Q: The target is a cysteine-rich VLP domain-containing protein from Clostridium, and the binder is an antibody Fv.

Target sequence: MENRFCKKCLMNEVMGQAEYKHMQDYISNIDSFIKTEEKDYKERLGICMDCDNLINGMCKLCGCYVEMRAAVKKNYCPNIERKWDKIS

Starting design: VH: QVQLQQSGPRLVRPSQTLSLTCAISGDSITNTEAQYSWIRQSPSRGLEWLGRTFYLTSWLNYYAVSVKSRITVNPDTSRNQFTLQLNSVTPEDTALYYCARRENGTGPRTRKYYWGQGTLVTVSS VL: QSALTQPASVSGSPGQSITISCTGTSSDVGRGDFVSWYQQHPDKAPKVLLYDVSTRPSGVSSRFSGSKSGNTASLTISGLQAEDQADYHCSSTAPGITTVFGGGTKLTVL

Folding the sequences together gives this model.
């Protein structure tokens, strides 16, 4: 993505209320077939919160906002330890 | 330097709501590298984690099973503080209450931890 | 009682090494590497000694080390000093991204 929330967006310091609002809009509009259910989403984010690779809301291993990556069922933690896995 | 300053009542009657405040100085509570916890301590139960909250693009809360039907943690960004509300208290909620902040760093061993001074709350008639 | 089991007390002499255990279940201590250790002196808030089983925050002495095997985590304090006399607590992440504590261990330096 080209227009996804990623490491470059954090480096540009564009993470303000306007950009924050756009990320939440993207997440809320994810197709229900592929969107992670609320319980699993909170669990994934809770795991990321305790991870040293979380920098300003972004996982430094993949360069993606954890809120975006965790919101899709088939995604998984990019850590070699796979701290959370895909959901079919 | 980041500091946590607690305030709130020392005595609460049974069935009332316990309300405690943790004010943060030296940094914003919307810092996405920070998370906050409420922890209490009593002689009979030791340390007990009550909940945590953190900010990404929205506030996320996690509560201990034992209190999750009664607890709420409310951020107040304009005052840079958190308020703990614990409903329907009983004498078993008597404890020394702490707020705590954990900051992730940019690498290993760079986490920082801050604790409030503690607030002793007695729940009694 | 407490979700994690610690010995109620341990003692040692200056210069010795001691180990404090923290035993949980496969759902908490045994699930992952999210064990922390805390030192607490009287009338003070706890201080984090170790996180993620064995990682020391900056400013914590290398005399404190940690390990884990199965459902049991261990804190080892080498070269005991009088100032090490305190209560020691462990914690672990538990289901639902919650945290559970051990009952605490009083360390006496004789």
């Amino acid at each position: 993505m080209e227009n996804r929330f990623c490491k470059k967006c954090l480096m540009n310091e564009v993470m303000g209320q306007a950009e924050y609002k756009h990320m939440q809009d993207y997440i809320s509009n994810i197709d229900s077939f592929i969107k992670t259910e609320e319980k699993d989403y909170k669990e994934r984010l809770g795991i990321c919160m305790d991870c040293d690779n979380l920098i300003n809301g972004m996982c430094k291993l993949c360069g993606c906002y954890v809120e975006m990556r965790a919101a899709v069922k088939k995604n998984y933690c990019p850590n070699i330890e796979r701290k959370w896995d895909k959901i079919s | 330097q980041v500091q946590l300053q607690q305030s709130g009542p020392r005595l609460v009657r049974p069935s009332q709501t316990l309300s405690l405040t943790c004010a943060i100085s030296g940094d914003s509570i919307t810092n996405t590298e920070a998370q906050y916890s409420w922890i209490r301590q009593s002689p009979s139960r030791g340390l007990e984690w009550l909940g945590r909250t953190f900010y990404l693009t929205s506030w996320l809360n996690y509560y201990a099973v034992s209190v999750k039907s009664r607890i709420t943690v409310n951020p107040d960004t304009s005052r840079n503080q958190f308020t703990l509300q614990l409903n329907s208290v009983t004498p078993e909620d008597t404890a020394l209450y702490y707020c705590a902040r954990r900051e992730n760093g940019t690498g290993p061993r760079t986490r920082k931890y801050y604790w409030g001074q503690g607030t002793l709350v007695t729940v009694s008639s | 009682q407490s979700a994690l089991t610690q010995p109620a007390s341990v003692s040692g002499s200056p210069g010795q090494s001691i180990t404090i255990s923290c035993t949980g279940t496969s759902s908490d201590v045994g699930r992952g590497d999210f064990v922390s250790w805390y030192q607490q002196h009287p009338d003070k808030a706890p201080k984090v000694l170790l996180y993620d089983v064995s990682t020391r925050p900056s400013g914590v002495s290398s005399r404190f080390s940690g390990s884990k095997s199965g459902n049991t985590a261990s804190l080892t304090i080498s070269g005991l000093q009088a100032e090490d006399q305190a209560d020691y607590h462990c914690s672990s992440t538990a289901p639902g991204i919650t945290t559970v504590f051990g009952g605490g261990t009083k360390l006496t330096v004789l």

How does this design sit on the target?

A: Every structure and binding effect here is computed, not measured. H: and L: mark the binder's heavy and light chains, target residues have no prefix, and numbering is sequential along each chain.

CDR-H2 and the adjoining H:Tyr62 lie along the helix carrying Lys42, Leu45, Gly46 and Met49, with the loop also reaching Tyr20, Gln24 and Glu67. In CDR-H3, H:Arg102 and H:Arg111 form salt bridges with Asp50 and Asp52, respectively. CDR-H1 meets Ile55 and Asn56, while the light chain covers Glu43, Gly46, Ile47 and Asp50. Each round edits the best design so far, the template, and is compared with it.

Q: What happens with H:Leu56Lys? This CDR-H2 leucine rests against Leu45 and Glu67.

A: Predicted binding is sharply reduced, and the variant has no reliable placement on the target. Although lysine could in principle pair with Glu67, the site probably needs leucine's nonpolar packing more.

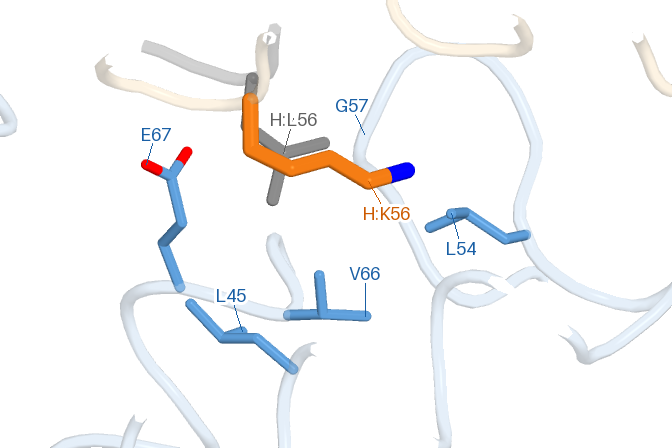
H:Leu56Lys overlaid on the template's pose, with the old side chain gray, the new one orange, and target residues including Leu45, Val66 and Glu67 blue. In every panel, a dashed line is a polar contact in that particular model; the text follows the consensus of the predictions, so the two can differ.

Q: And H:Leu60Lys, at another CDR-H2 leucine that touches Leu45?

A: This also brings a large predicted loss, with no dependable pose. A charge is probably costly against hydrophobic Leu45. Both leucines stay.

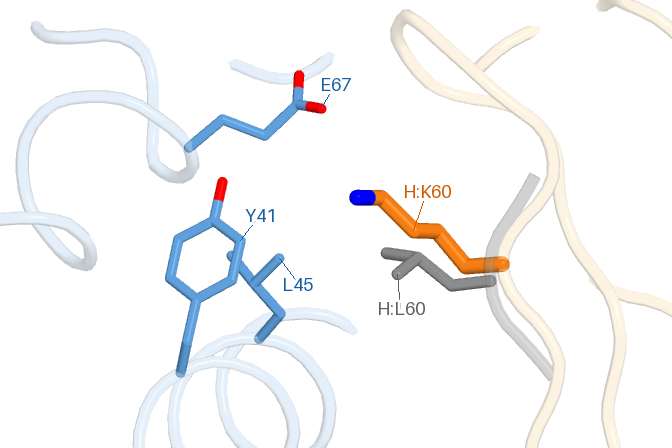
H:Leu60Lys overlaid on the template's pose, near Tyr41, Leu45 and Glu67.

Q: What about H:Thr57Asn/H:Ser58Leu/H:Arg102His?

A: H:Thr57 contacts Met23 and hydrogen-bonds to Tyr20, Gln24 and Glu67, which H:Ser58 only grazes. H:Arg102 bonds to Asp50 and the Met49 backbone. Predicted binding is greatly reduced. No trustworthy pose emerges, and the loss cannot be assigned to any one edit.

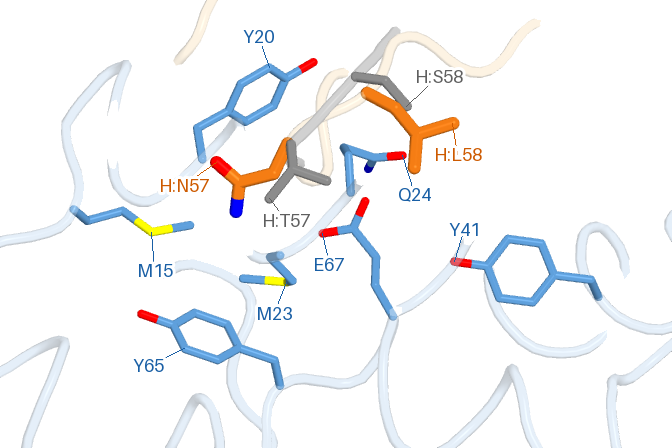
H:Thr57Asn/H:Ser58Leu overlaid on the template's pose, near Tyr20, Met23, Gln24 and Glu67.

Q: In CDR-H3, H:Thr106 just brushes Ile55. What does H:Thr106Met do?

A: It leaves predicted binding essentially unchanged and is not kept. Methionine does settle against Ile55, but that extra contact appears to be worth little.

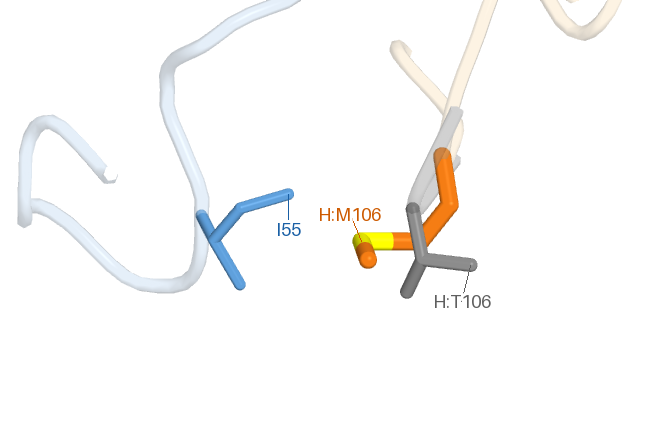
H:Thr106Met beside Ile55.

Q: How does L:Ile97Phe fare? The isoleucine, in CDR-L3, lies against Glu43, Gly46 and Ile47.

A: It gives a large predicted gain and becomes the template. The phenylalanine contacts Gly46 and Asp50, and its backbone hydrogen-bonds to Glu43. Replacing isoleucine, which branches close to the backbone, may let the loop sit more comfortably against the helix.

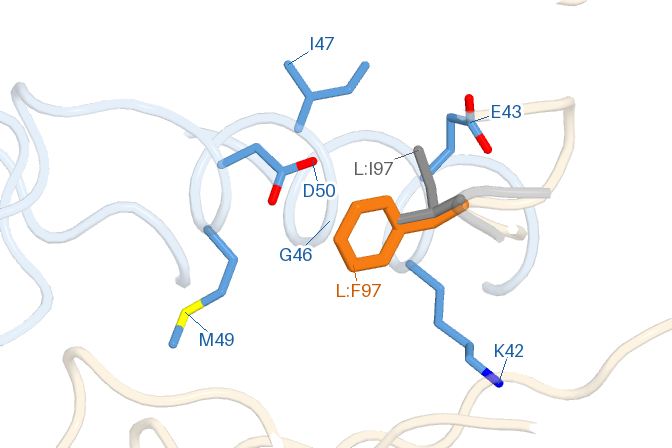
L:Ile97Phe with Glu43, Gly46, Ile47 and Asp50.

Q: In this template, H:Phe54 of CDR-H2 covers Leu45, Gly46 and Met49. What comes of H:Phe54Met?

A: Predicted binding is about the same, so phenylalanine stays. Methionine retains only the Met49 contact, while elsewhere L:Tyr51 gains a hydrogen bond to Asp52 and H:Thr57 loses one to Gln24. The aromatic ring seems dispensable.

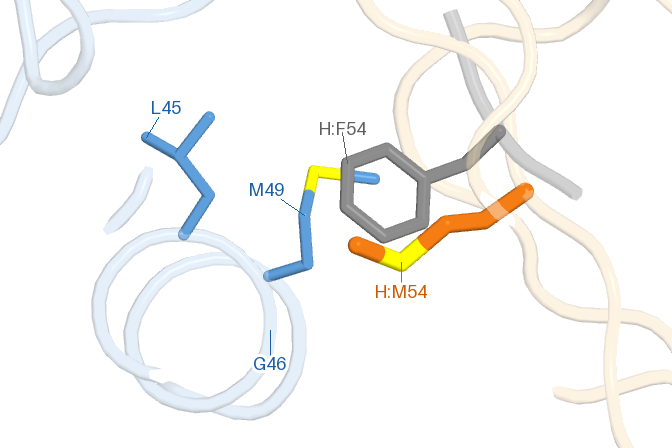
H:Phe54Met with Leu45, Gly46 and Met49.

Q: What about L:Phe97Asp, replacing the ring that meets Gly46 and Asp50?

A: The result is a predicted loss, and the template stands. Aspartate preserves the Gly46 contact and the backbone bond to Glu43, but puts a negative charge near Asp50. Repulsion is the likely cost.

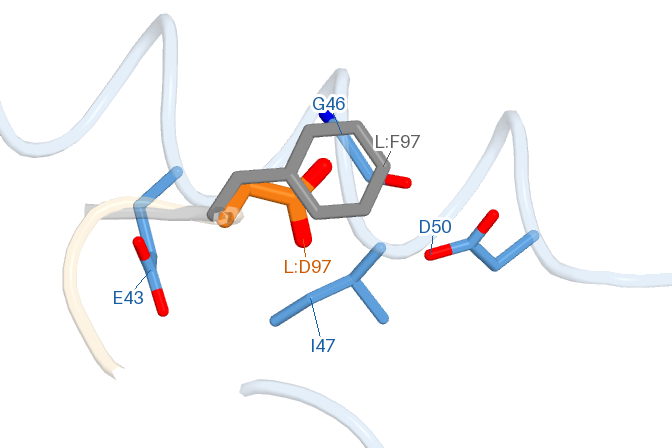
L:Phe97Asp with Glu43, Gly46, Ile47 and Asp50.

Q: How does H:Gln35Arg/H:Leu56Ile/H:Thr57Val compare?

A: H:Gln35, in CDR-H1, hydrogen-bonds to Asp50 and the Met49 backbone. H:Leu56 touches Leu45 and Glu67, and H:Thr57 bonds to Gln24 and Glu67. Predicted binding is severely reduced, leaving no credible pose. Valine lacks threonine's hydroxyl and arginine may be too long for its site, but this round cannot separate the edits.

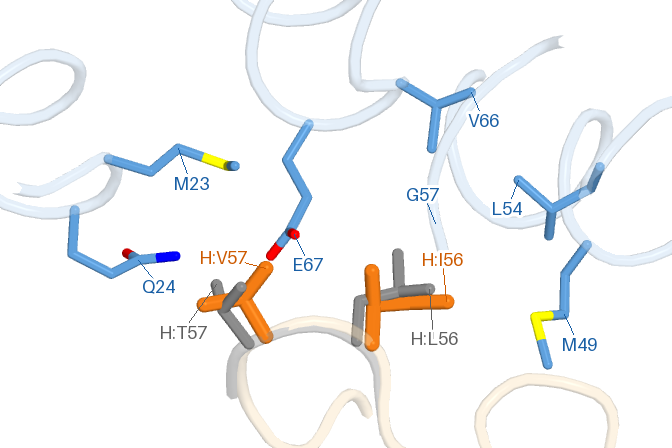
H:Leu56Ile/H:Thr57Val overlaid on the template's pose, near Met23, Gln24, Val66 and Glu67.

Q: And H:Glu33Asn/H:Thr57Ser/H:Thr106Gly?

A: H:Glu33, in CDR-H1, bonds to the Asn56 backbone. H:Thr57 touches Met23 alongside its bonds to Gln24 and Glu67, and H:Thr106 skims Ile55. Predicted binding is improved, and all three edits enter the template.

H:Asn33 bonds to both the backbone and side chain of Asn56. H:Ser57 keeps a hydroxyl for Glu67 and makes a backbone bond to Tyr20. The H:Gly106 backbone bonds to Lys60, and neighbouring H:Gly107 pairs with the Asp52 backbone, although L:Phe97 loses its bond to Glu43. The added hydrogen bonds plausibly help, but no single edit can take the credit.

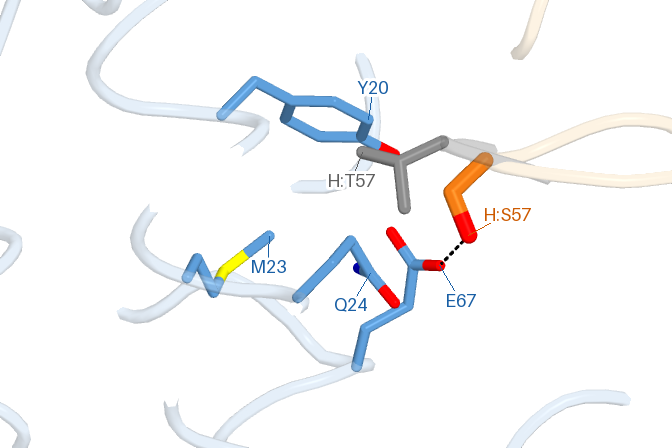
H:Thr57Ser with Tyr20, Met23, Gln24 and Glu67.

Q: L:Phe97 now lies across Glu43, Gly46, Ile47 and Asp50. What does L:Phe97Ala do?

A: It yields a predicted gain and is carried forward. Alanine touches only Glu43 and Gly46, but the heavy chain adjusts: H:Arg52 bonds to the Gly46 backbone, H:Gln35 meets Met49 and H:Asn33 meets Ile55, while H:Phe54 leaves Leu45. A small residue may let the other loops seat better. That also suggests phenylalanine's earlier advantage owes more to removing isoleucine than to adding a ring.

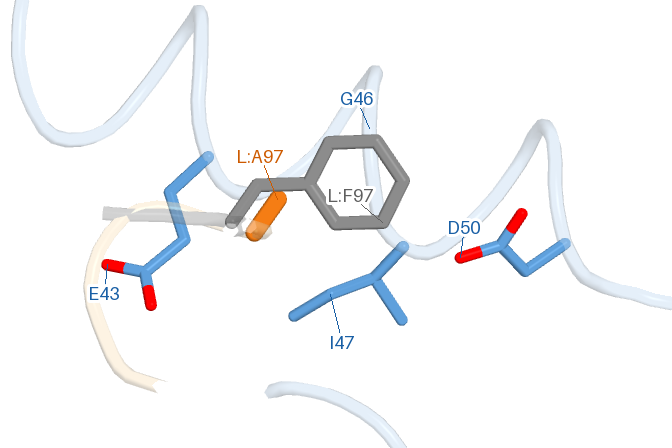
L:Phe97Ala with Glu43, Gly46, Ile47 and Asp50.

Q: What about H:Gly106Asp, where the glycine backbone bonds to Lys60?

A: Predicted binding is reduced, so glycine remains. Aspartate loses that bond and hardly reaches Ile55. A few contacts form elsewhere, but H:Gln35 gives up its bond to Asp50. Glycine may permit a loop shape that aspartate disfavors, and nearby Asp52 may repel the added charge.

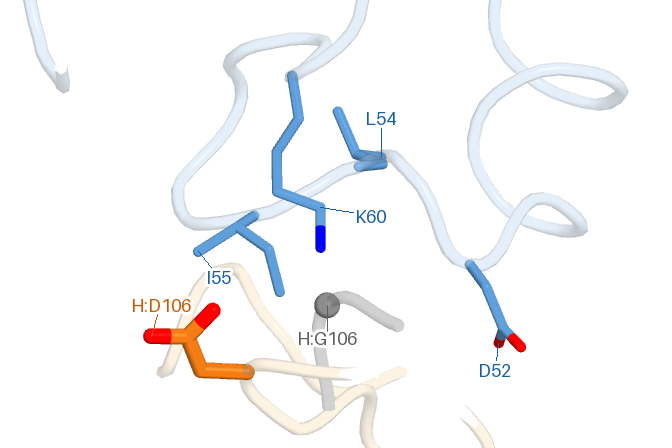
H:Gly106Asp with Asp52, Leu54, Ile55 and Lys60.

Q: Next door, H:Gly107 makes a backbone-to-backbone bond with Asp52. How does H:Gly107Thr fare?

A: There is no appreciable predicted change, and the template stays. Threonine makes the same bond, which evidently does not require glycine.

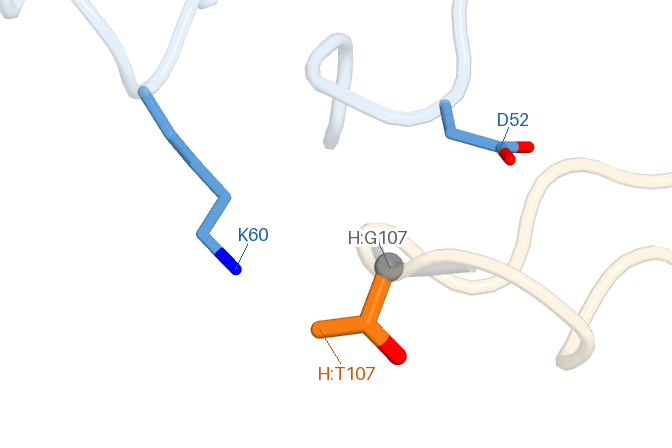
H:Gly107Thr with Asp52 and Lys60.

Q: What comes of H:Arg102Lys/L:Pro95Asn/L:Ala97Ser?

A: H:Arg102 forms a salt bridge with Asp50. In CDR-L3, L:Pro95 grazes Glu43, and L:Ala97 touches Glu43 and Gly46. Predicted binding is roughly unchanged, and the edits are not adopted. Lysine preserves the salt bridge, suggesting that a positive charge may suffice there. Asparagine rests on Glu43, serine scarcely reaches it, and L:Arg31 loses its salt bridge to it. Small opposing effects could be cancelling.

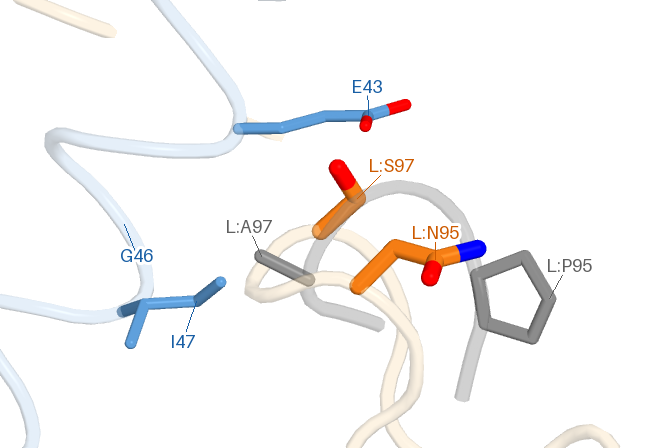
L:Pro95Asn/L:Ala97Ser with Glu43, Gly46 and Ile47.

Q: And H:Asn33Tyr/H:Leu56Tyr/H:Gly107Tyr?

A: In the template, H:Asn33 engages Ile55 and Asn56, H:Leu56 leans on Glu67, and H:Gly107 bonds to Asp52. The predicted loss is large. H:Tyr56 reaches Met49, Gly57, Val66 and Glu67, but H:Tyr33 keeps only a bond to Asn56, and H:Tyr107 finds no stable partner. H:Arg52 and H:Phe54 both leave Gly46, so the combined bulk may push the binder off the helix.

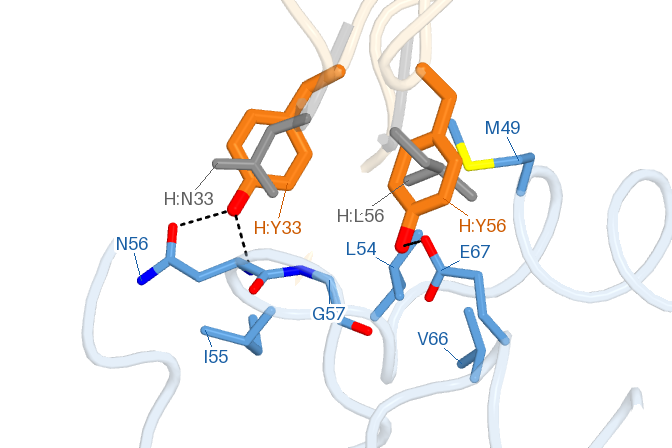
H:Asn33Tyr/H:Leu56Tyr with Met49, Asn56, Gly57, Val66 and Glu67.

Q: H:Arg109 in CDR-H3 makes only glancing contact with Asp52. What does H:Arg109Gly do?

A: Predicted binding holds about level, and arginine stays. Glycine is just as marginal a neighbour of Asp52, so this side chain seems to contribute little.

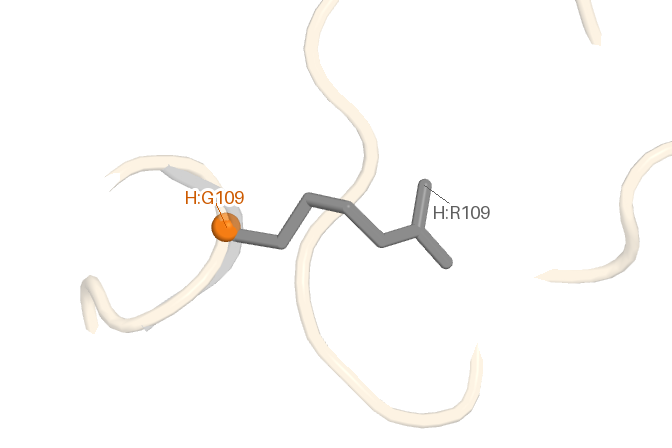
H:Arg109Gly, with no target residue close enough to be drawn.

Q: How about H:Arg52Glu/H:Asn104Ile/L:Phe34Gln?

A: H:Arg52, in CDR-H2, holds Gly46 and pairs with Asp50. H:Asn104, in CDR-H3, bonds to the Met49 backbone, and L:Phe34, in CDR-L1, lies against Ile47 and Lys83. Predicted binding is strongly reduced. The binder shifts, with the glutamate now at Tyr26, the isoleucine at Met23 and the glutamine at Ala18 and His22. Reversing a charge beside Asp50 is a plausible cause, though the other edits remove contacts too.

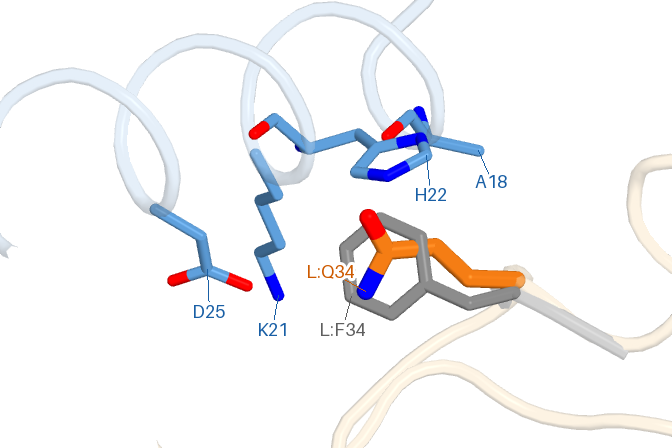
L:Phe34Gln with Ala18, Lys21, His22 and Asp25, the template overlaid on the variant's pose.

Q: H:Thr32 in CDR-H1 sits at the fringe of Met49, Asn56 and Gly57. What happens with H:Thr32Phe?

A: Neither a clear gain nor a clear loss is predicted, so threonine remains. The ring rests on Asn56, apparently fitting without adding much.

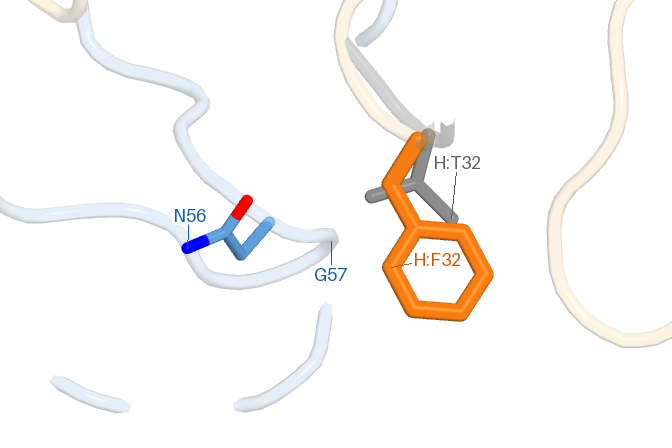
H:Thr32Phe with Asn56 and Gly57.

Q: And H:Phe54Asp, where the ring now touches Gly46 and Met49?

A: Predicted binding is effectively unchanged, and the template is kept. Aspartate still touches Met49. H:Gln35 and H:Arg52 lose their bonds to Asp50, but H:Arg111 gains a salt bridge to it and H:Leu56 reaches Met49, which may compensate.

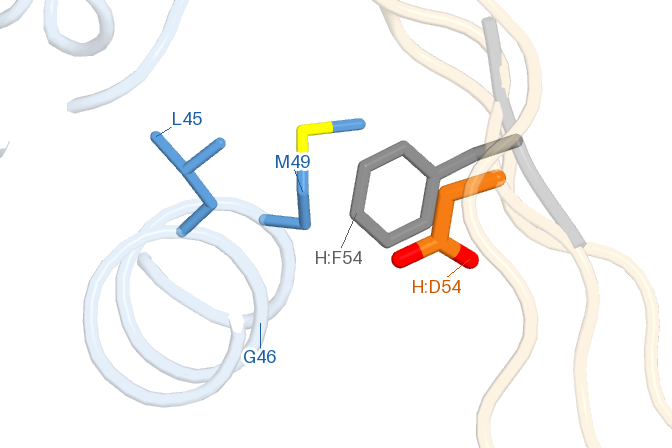
H:Phe54Asp with Leu45, Gly46 and Met49.

Q: Which design comes out best overall?

A: The one carrying H:Glu33Asn/H:Thr57Ser/H:Thr106Gly/L:Ile97Ala. Its predicted binding is greatly improved over the start, and its interface is modelled with confidence.

Its sequence is: VH: QVQLQQSGPRLVRPSQTLSLTCAISGDSITNTNAQYSWIRQSPSRGLEWLGRTFYLSSWLNYYAVSVKSRITVNPDTSRNQFTLQLNSVTPEDTALYYCARRENGGGPRTRKYYWGQGTLVTVSS VL: QSALTQPASVSGSPGQSITISCTGTSSDVGRGDFVSWYQQHPDKAPKVLLYDVSTRPSGVSSRFSGSKSGNTASLTISGLQAEDQADYHCSSTAPGATTVFGGGTKLTVL

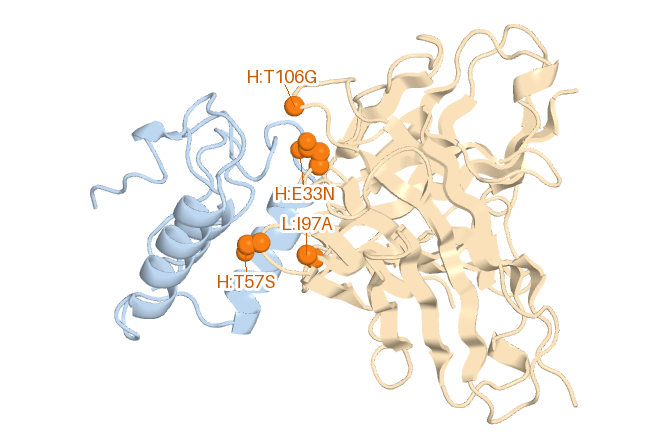
The whole final complex, with the target pale blue, the binder pale orange and the side chains that differ from the start as orange spheres.

Q: What does this target want from a binder?

A: The predictions favor a close fit along the helix from Lys42 to Met49, with positive charges facing the acidic residues in and beside it. H:Arg52 and H:Arg102 pair with Asp50, H:Arg111 with Asp52, and L:Arg31 with Glu43. H:Gln35, H:Tyr62 and H:Asn104 hydrogen-bond to the helix backbone. These roles rest on modelled contacts, since none of those positions is edited alone.

Single edits support leucine over lysine at H:56 and H:60, a small alanine at L:97, and glycine over aspartate at H:106. That glycine is also favored as part of a set with compact hydrogen-bonding residues: asparagine at H:33 for Asn56 and serine at H:57 for Glu67. Positions H:32, H:54, H:107 and H:109 tolerate the single replacements tried, without predicted gain.

The predictions disfavor lysine beside Leu45, aspartate at L:97 or H:106, and several bulky residues introduced together. Added contact alone does not ensure better predicted binding, and a smaller side chain can do more if it lets the neighbouring loops settle.